Side-chain changes in a nanobody designed against a DUF3562 protein

The target was a DUF3562 domain-containing protein from Micrococcales.

Target sequence: MNPQEEDRAVAKVIDRLAEKFPESPRVRIEQAVHEQQEALAGNPVRDYVPVLIEHAAKDRLRSLASS

Starting nanobody, numbered sequentially along the chain: QVQLVESGGGLVQAGGSLRLSCAASGYTDSIYYMGWFRQAPGKEREGVAAMLLMLDEPLYADSVKGRFTISRDKGKNTVYLQMDSLKPEDTATYYCAALYLNRYYLLYLQWGQGTQVTVSS

In silico complex, binder last:
């Protein structure tokens, strides 16, 4: 997966999470997703980066909702 | 924190085999994948193989497909890398890595200490 394909897949992650967390501002969802993507910078296993980001960002957003 | 202990490196002739192991301990409920990276002198660290624990799915670099096999021990946080048909270009320090969600809900890549693999011609 090249960087442009990864960026498009990450954008779809943001859209899906915005649907799952409608009370969260989109900017918060974007921040949570981009924080996880940045944490994976340099990870050579790129094909599953969007799946990993979605799971981690979802867990992060869920923890914020329950506090 | 996740702690990683890898073993199984050594010196082997070209065409030979080695098996690496890596055991994770500590709070391991949040591990998303475990895998192996390698670094030869003067080169950047590169991914070799990983097991996506949440999908139970192996991933391989193109350079090792068909020669290396990653597996896991169900019920334990341990992964194995079976390395067959070794070539001199496989010579590197091999690092176990675990990707987990830390207590701040950020992905963190934990590294092992590394084990040397040397393949002679």
């Amino acid at each position: 997966m090249n960087p442009q394909e990864e960026d498009r897949a990450v954008a779809k992650v943001i859209d899906r999470l915005a649907e799952k967390f409608p009370e969260s501002p989109r900017v918060r969802i974007e921040q949570a997703v981009h924080e996880q993507q940045e944490a994976l910078a340099g990870n050579p296993v790129r094909d599953y980066v969007p799946v990993l980001i979605e799971h981690a960002a979802k867990d992060r957003l869920r923890s914020l909702a329950s506090s | 924190q996740v702690q990683l202990v890898e073993s199984g490196g050594g010196l082997v002739q070209a065409g030979g085999s080695l098996r690496l192991s890596c055991a994770a301990s500590g709070y391991t409920d949040s591990i998303y994948y475990m895998g192996w990276f390698r670094q030869a002198p003067g080169k950047e660290r590169e991914g070799v193989a990983a097991m996506l624990l949440m999908l139970d799915e192996p991933l391989y670099a193109d350079s090792v497909k068909g020669r290396f096999t990653i597996s896991r021990d169900k019920g334990k946080n341990t992964v194995y890398l079976q390395m067959d048909s070794l070539k001199p270009e496989d010579t590197a320090t091999y690092y176990c890595a675990a990707l987990y969600l830390n207590r701040y809900y950020l992905l963190y890549l934990q590294w092992g200490q590394g084990t040397q693999v040397t393949v002679s011609s």

All structures and outcomes described here were computed predictions, not laboratory measurements.

1. The starting nanobody served as the working design, the one on which changes were made and against which they were judged. Tyr32→Val changed a CDR1 residue that lay against target Leu52, His55 and Ala56 and hydrogen-bonded to target Asp59. Predicted affinity fell, and the change was dropped. No reliable pose emerged, but valine probably could neither cover that stretch of helix nor replace the hydrogen bond.

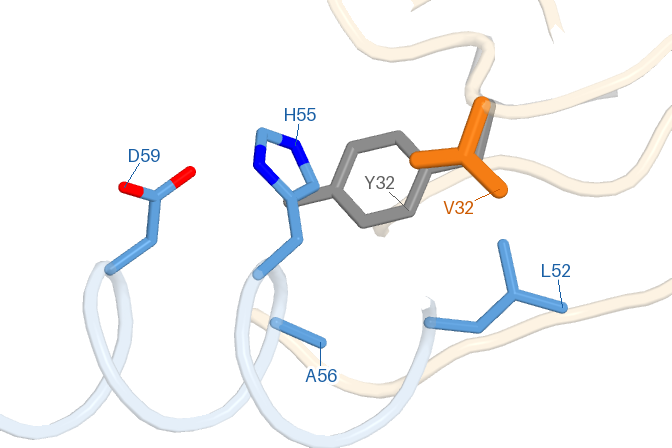
Tyr32→Val, with the old side chain in gray, the new one in orange, and target Leu52, His55, Ala56 and Asp59 in blue. Dashes in these pictures mark polar contacts in a single prediction; the text follows the consensus of the predictions, so the two can differ.

2. In the binder's CDR2, Leu52→Lys replaced a side chain that rested on target Tyr48. Computed binding went down, so leucine stayed. The lysine could not be placed with confidence; its charge may have been a poor match for a largely nonpolar patch.

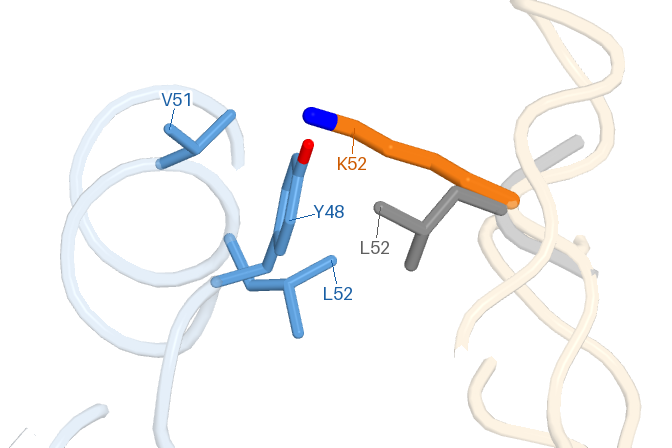
Binder Leu52→Lys, overlaid on the working design's pose, with target Tyr48, Val51 and Leu52.

3. Leu107→Glu altered a CDR3 residue whose side chain met target Leu40, Leu52 and Ala56 and whose backbone hydrogen-bonded to target Gln36. Predicted affinity fell, and the design was set aside. Its pose was uncertain, although the cost of burying a carboxylate among hydrophobic residues was a likely cause.

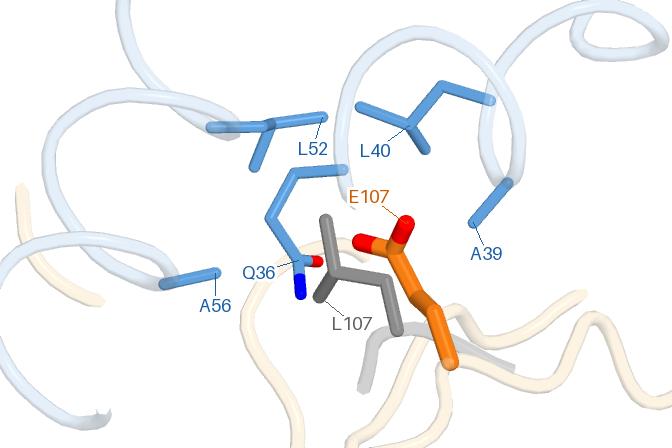
Leu107→Glu with target Gln36, Leu40, Leu52 and Ala56.

4. Tyr105→Gly removed a CDR3 ring that lay along target Asp59, Arg60 and Ser63, at a position whose backbone also bonded to target Gln36. Computed binding went down, and tyrosine was retained. New contacts could not be assigned. Glycine presumably gave up the ring's packing and loosened the loop.

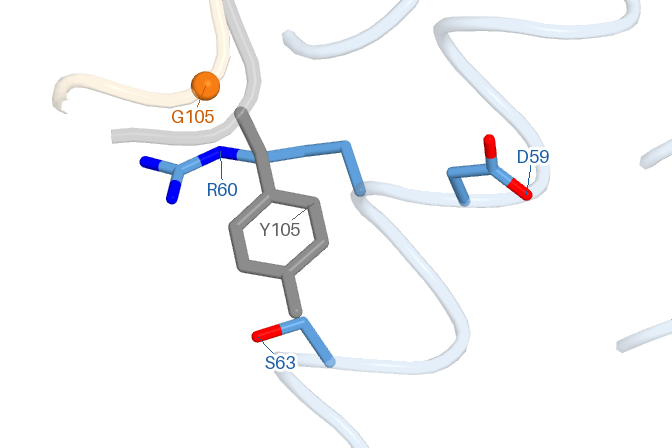
Tyr105→Gly with target Asp59, Arg60 and Ser63.

5. Leu99→Asp and Leu101→Tyr were made together in CDR3. Leu99 had touched target Leu40 and Leu52, and Leu101 target Ala56 and Asp59. With this pair predicted affinity fell, and neither change was kept. The pose was unresolved. A charge beside two target leucines was a plausible liability, but the two effects could not be separated.

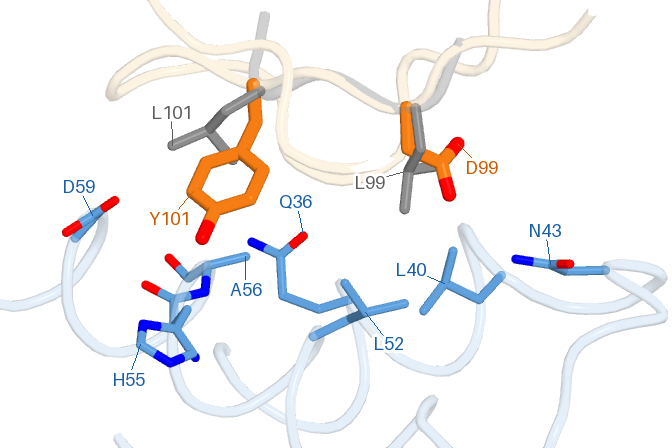
Leu99→Asp and Leu101→Tyr, overlaid on the working design's pose, with target Leu40, Leu52, Ala56 and Asp59.

6. Tyr105→Trp enlarged the ring lying on target Asp59, Arg60 and Ser63, while Leu107→Val shortened the side chain on target Leu40, Leu52 and Ala56. Computed binding went down, and both were discarded. Without a dependable structure, either change could have disturbed the fit of CDR3.

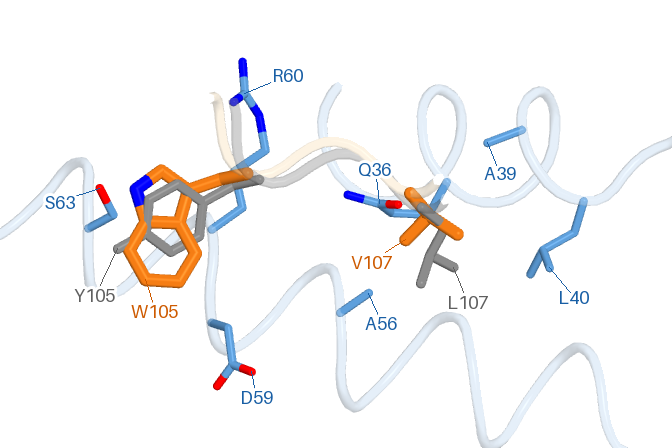
Tyr105→Trp and Leu107→Val with target Leu40, Ala56, Asp59, Arg60 and Ser63.

7. Leu107→Val was then made alone, at the same contact with target Leu40, Leu52 and Ala56. Predicted affinity again fell, leaving leucine in place. The pose was uncertain, but the result suggested that nonpolar character was not enough here and that leucine's reach or shape mattered too.

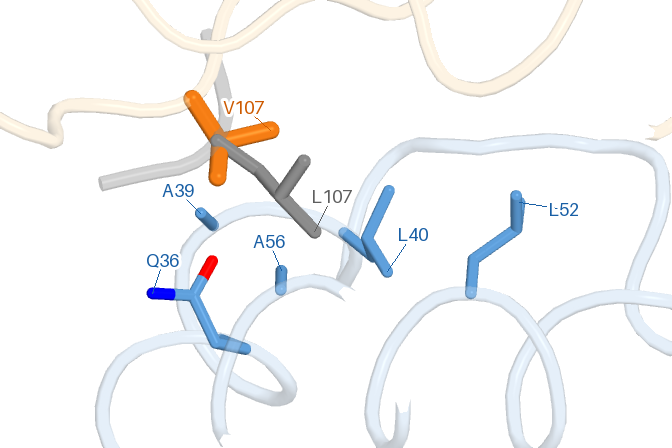
Leu107→Val with target Gln36, Leu40, Leu52 and Ala56.

8. Leu101→Asp put an acid where leucine had leaned on target Ala56 and Asp59. Computed binding went down, and the working design stood. No trustworthy contacts were obtained. Lost nonpolar packing and repulsion from target Asp59 were both possible causes.

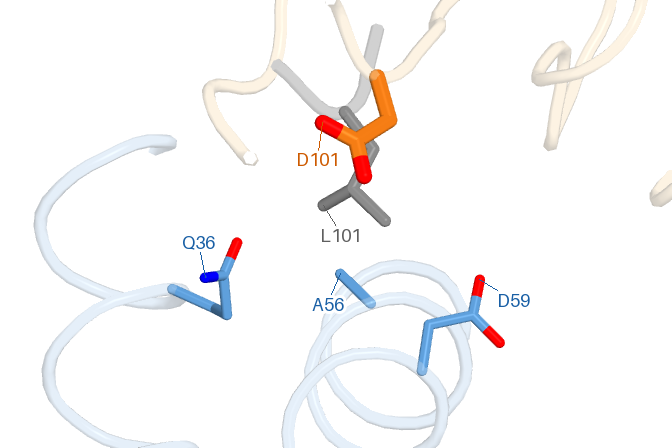
Leu101→Asp with target Gln36, Ala56 and Asp59.

9. Tyr33→Thr in CDR1 was combined with Leu59→Phe in CDR2. Tyr33 had hydrogen-bonded to target Asn43 and touched target Leu52, while Leu59 had rested on target Tyr48. Predicted affinity fell, and the pair was dropped. The complex was not modelled reliably. Removing the ring at position 33 may have left a gap, though this design did not isolate that change.

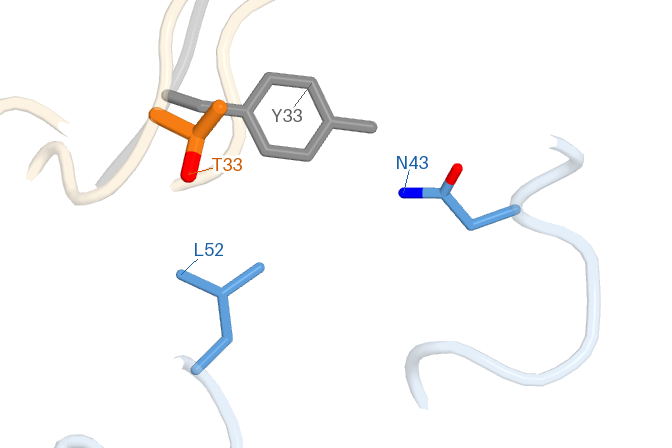
Tyr33→Thr with target Asn43 and Leu52.

10. Leu107→Asn substituted a neutral amide for the leucine seated against target Leu40, Leu52 and Ala56. Computed binding went down, and the change was not adopted. Its placement remained unclear, but asparagine, though close to leucine in size, was probably too polar for this surface.

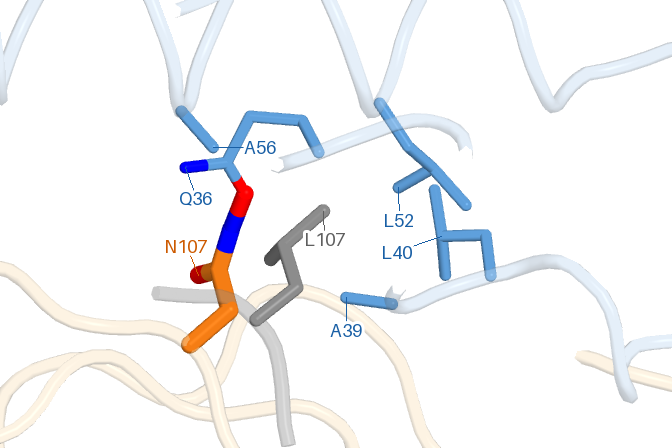
Leu107→Asn with target Gln36, Leu40, Leu52 and Ala56.

11. Leu107→Asp brought a short acidic side chain to the same site on target Leu40, Leu52 and Ala56. Predicted affinity fell, so leucine was again retained. No firm pose was found. Like the glutamate, valine and asparagine results, this pointed to a need for a hydrophobic side chain of sufficient length.

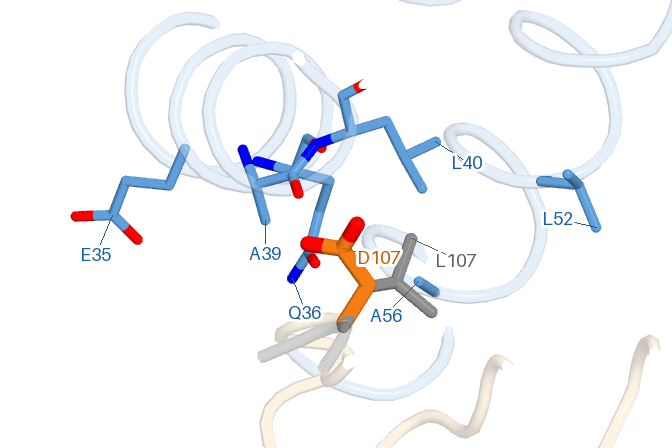
Leu107→Asp, overlaid on the working design's pose, with target Gln36, Leu40, Leu52 and Ala56.

12. Leu101→Trp placed a large aromatic group where leucine had met target Ala56 and Asp59. Computed binding went down, and the design was set aside. The indole's position was uncertain; it may have been too bulky to lie against the helix as leucine did.

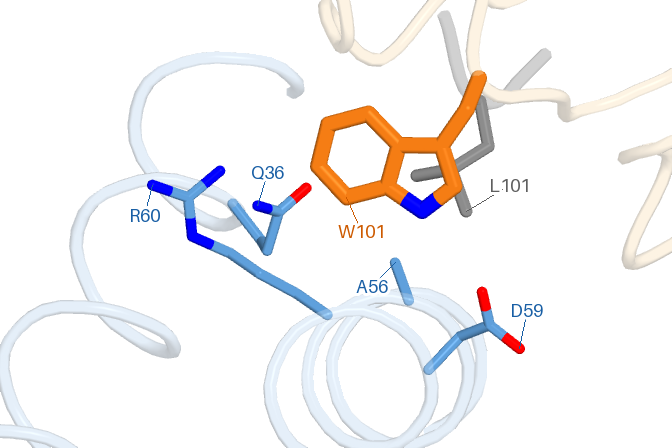
Leu101→Trp with target Gln36, Ala56, Asp59 and Arg60.

13. Leu99→Val trimmed the CDR3 side chain that touched target Leu40 and Leu52. Predicted affinity rose, and this became the working design. Val99 kept only the contact with target Leu52. Elsewhere, binder Tyr33 exchanged its packing on target Leu52 for Val45, binder Leu109 reached target Asn43, and framework Trp111 met target Pro44. The smaller, still nonpolar residue may have let the nanobody settle closer to that target loop.

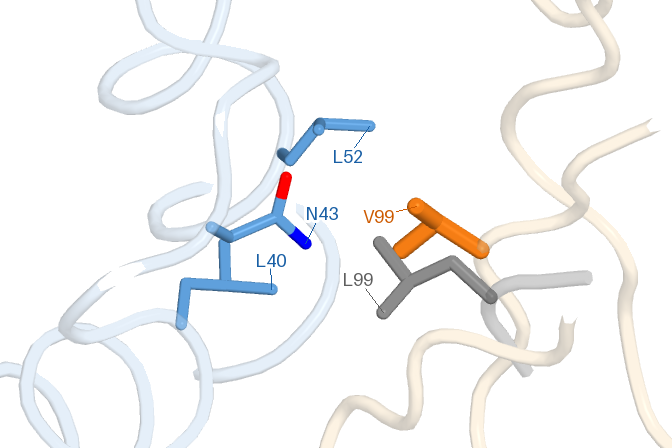
Leu99→Val with target Leu40, Asn43 and Leu52.

14. Glu57→Lys and Leu101→Asp were added to the Val99 design. Glu57 in CDR2, initially hydrogen-bonded to target Tyr48, now had no consistent partner, and Leu101 touched target Ala56. Computed binding went down sharply, and neither was kept. The pose was unresolved. Asp101 had already been unfavorable alone and probably contributed, while the part played by Lys57 remained unknown.

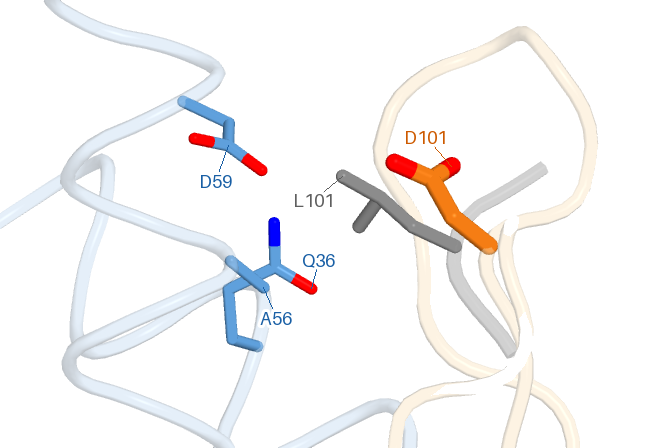
Leu101→Asp with target Gln36, Ala56 and Asp59.

15. Leu101→Met and Leu109→Asp changed two CDR3 leucines, which lay against target Ala56 and Asn43, respectively. Predicted affinity fell steeply, and both leucines stayed. No dependable contacts emerged. Partly burying a charge by the target loop could have been costly, as could the greater flexibility of methionine, but neither was tested alone.

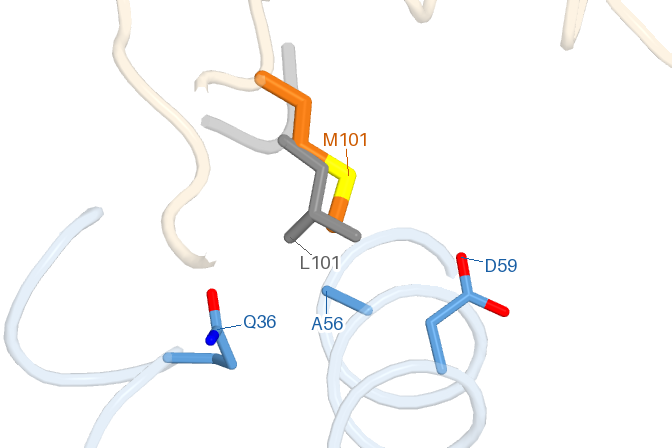
Leu101→Met with target Gln36, Ala56 and Asp59.

16. Tyr33→Phe removed the hydroxyl from a CDR1 ring that, in the working design, rested on target Val45. Computed binding went up by a large margin, and the change was carried forward with Val99. Phe33 lay against target Tyr48, binder Leu52 gained a contact with target Val51, and binder Leu107 reached target Ile53. With no hydroxyl needing water or a bonding partner, the ring probably fitted the hydrophobic face of the helix more closely.

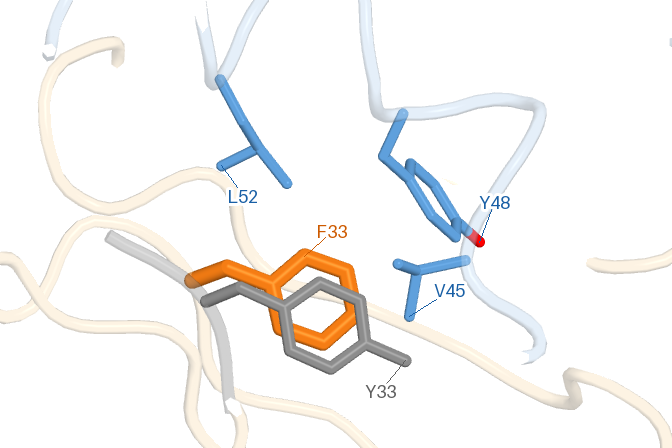
Tyr33→Phe with target Val45, Tyr48 and Leu52.

17. Leu59→Phe was paired with Tyr100→Phe. Leu59 had touched target Tyr48, whereas Tyr100 in CDR3 made no lasting contact with the target. Predicted affinity rose, and both changes entered the working design. Phe59 stayed on target Tyr48, Phe100 likewise found no regular partner, and binder Leu106 ceased to pack against target Glu35. Ring-to-ring packing at position 59 was a plausible explanation, but an indirect effect of Phe100 could not be excluded.

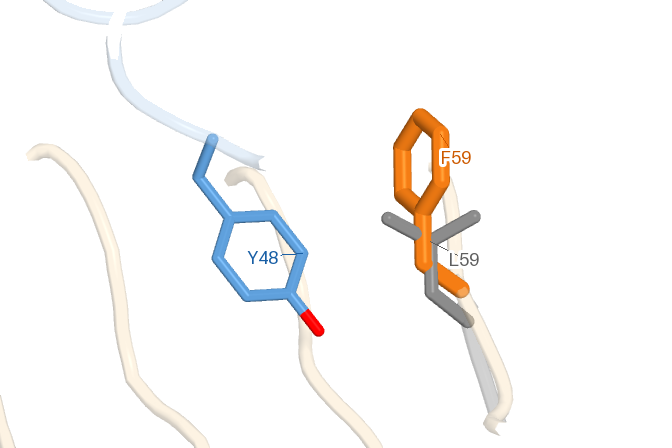
Leu59→Phe with target Tyr48.

18. Leu106→Asn changed a CDR3 residue that now only grazed target Glu35 and Gln36. Computed binding went down, and leucine was retained. Asn106 formed a hydrogen bond to target Gln36, so the contacts alone did not explain the loss. A bond at the edge of the interface may not have repaid the cost of displacing water.

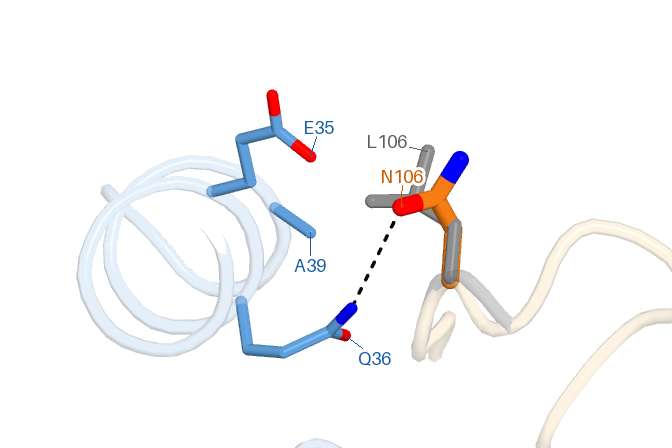
Leu106→Asn with target Glu35, Gln36 and Ala39.

19. Leu106→Ile exchanged the same leucine, in light contact with target Glu35 and Gln36, for its isomer. Predicted affinity was essentially unchanged, and the working design kept leucine. Ile106 brushed target Glu35, Gln36 and Ala39, suggesting that so loose a contact was insensitive to side-chain branching.

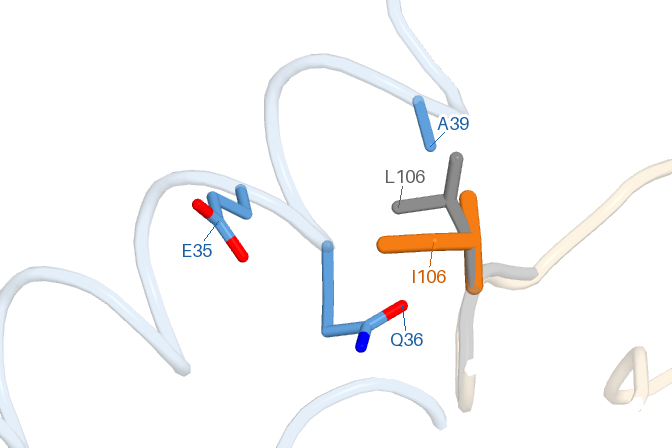
Leu106→Ile with target Glu35, Gln36 and Ala39.

The best design overall was design 17, which carried Tyr33→Phe, Leu59→Phe, Leu99→Val and Tyr100→Phe. Its predicted affinity was far above that of the starting nanobody, and its interface was modelled with confidence.

Final sequence: QVQLVESGGGLVQAGGSLRLSCAASGYTDSIYFMGWFRQAPGKEREGVAAMLLMLDEPFYADSVKGRFTISRDKGKNTVYLQMDSLKPEDTATYYCAAVFLNRYYLLYLQWGQGTQVTVSS

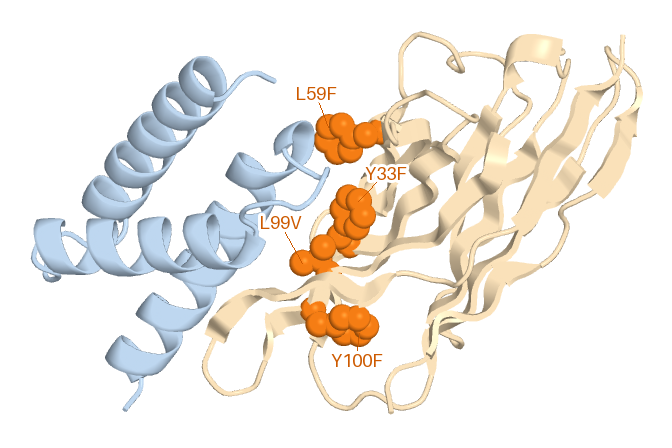
The final complex, with the target in pale blue, the binder in pale orange and the side chains that differ from the start as orange spheres.

The predictions favored a binder that covered the target's helical surface around Leu40, Tyr48, Val51, Leu52, Ile53 and Ala56 with nonpolar side chains of well-matched size. In CDR3, this meant leucine at 107, leucine at 101 and the smaller valine at 99. Target Tyr48 was best met by phenylalanine at binder position 33 and perhaps also at 59, although the latter was favorable only as part of a pair. Binder Leu52 and Met54 covered target Val51, while binder Phe37, Leu109 and Trp111 lined the target loop from Asn43 to Val45. Tyrosines suited the more polar end of the site, where binder Tyr32 hydrogen-bonded to target Asp59 and binder Tyr105 lay along target Asp59, Arg60 and Ser63. The binder's backbone at 105 and 107 held target Gln36.

The predictions disfavored charged, polar or shorter residues at binder position 107, aspartate or tryptophan at 101, lysine at 52, and small replacements for the rings at 32 and 105. Aspartate at 99 or 109 and threonine at 33 were suspect, but appeared only in paired changes. Position 106 accepted leucine or isoleucine, whereas asparagine lowered computed binding despite adding a hydrogen bond.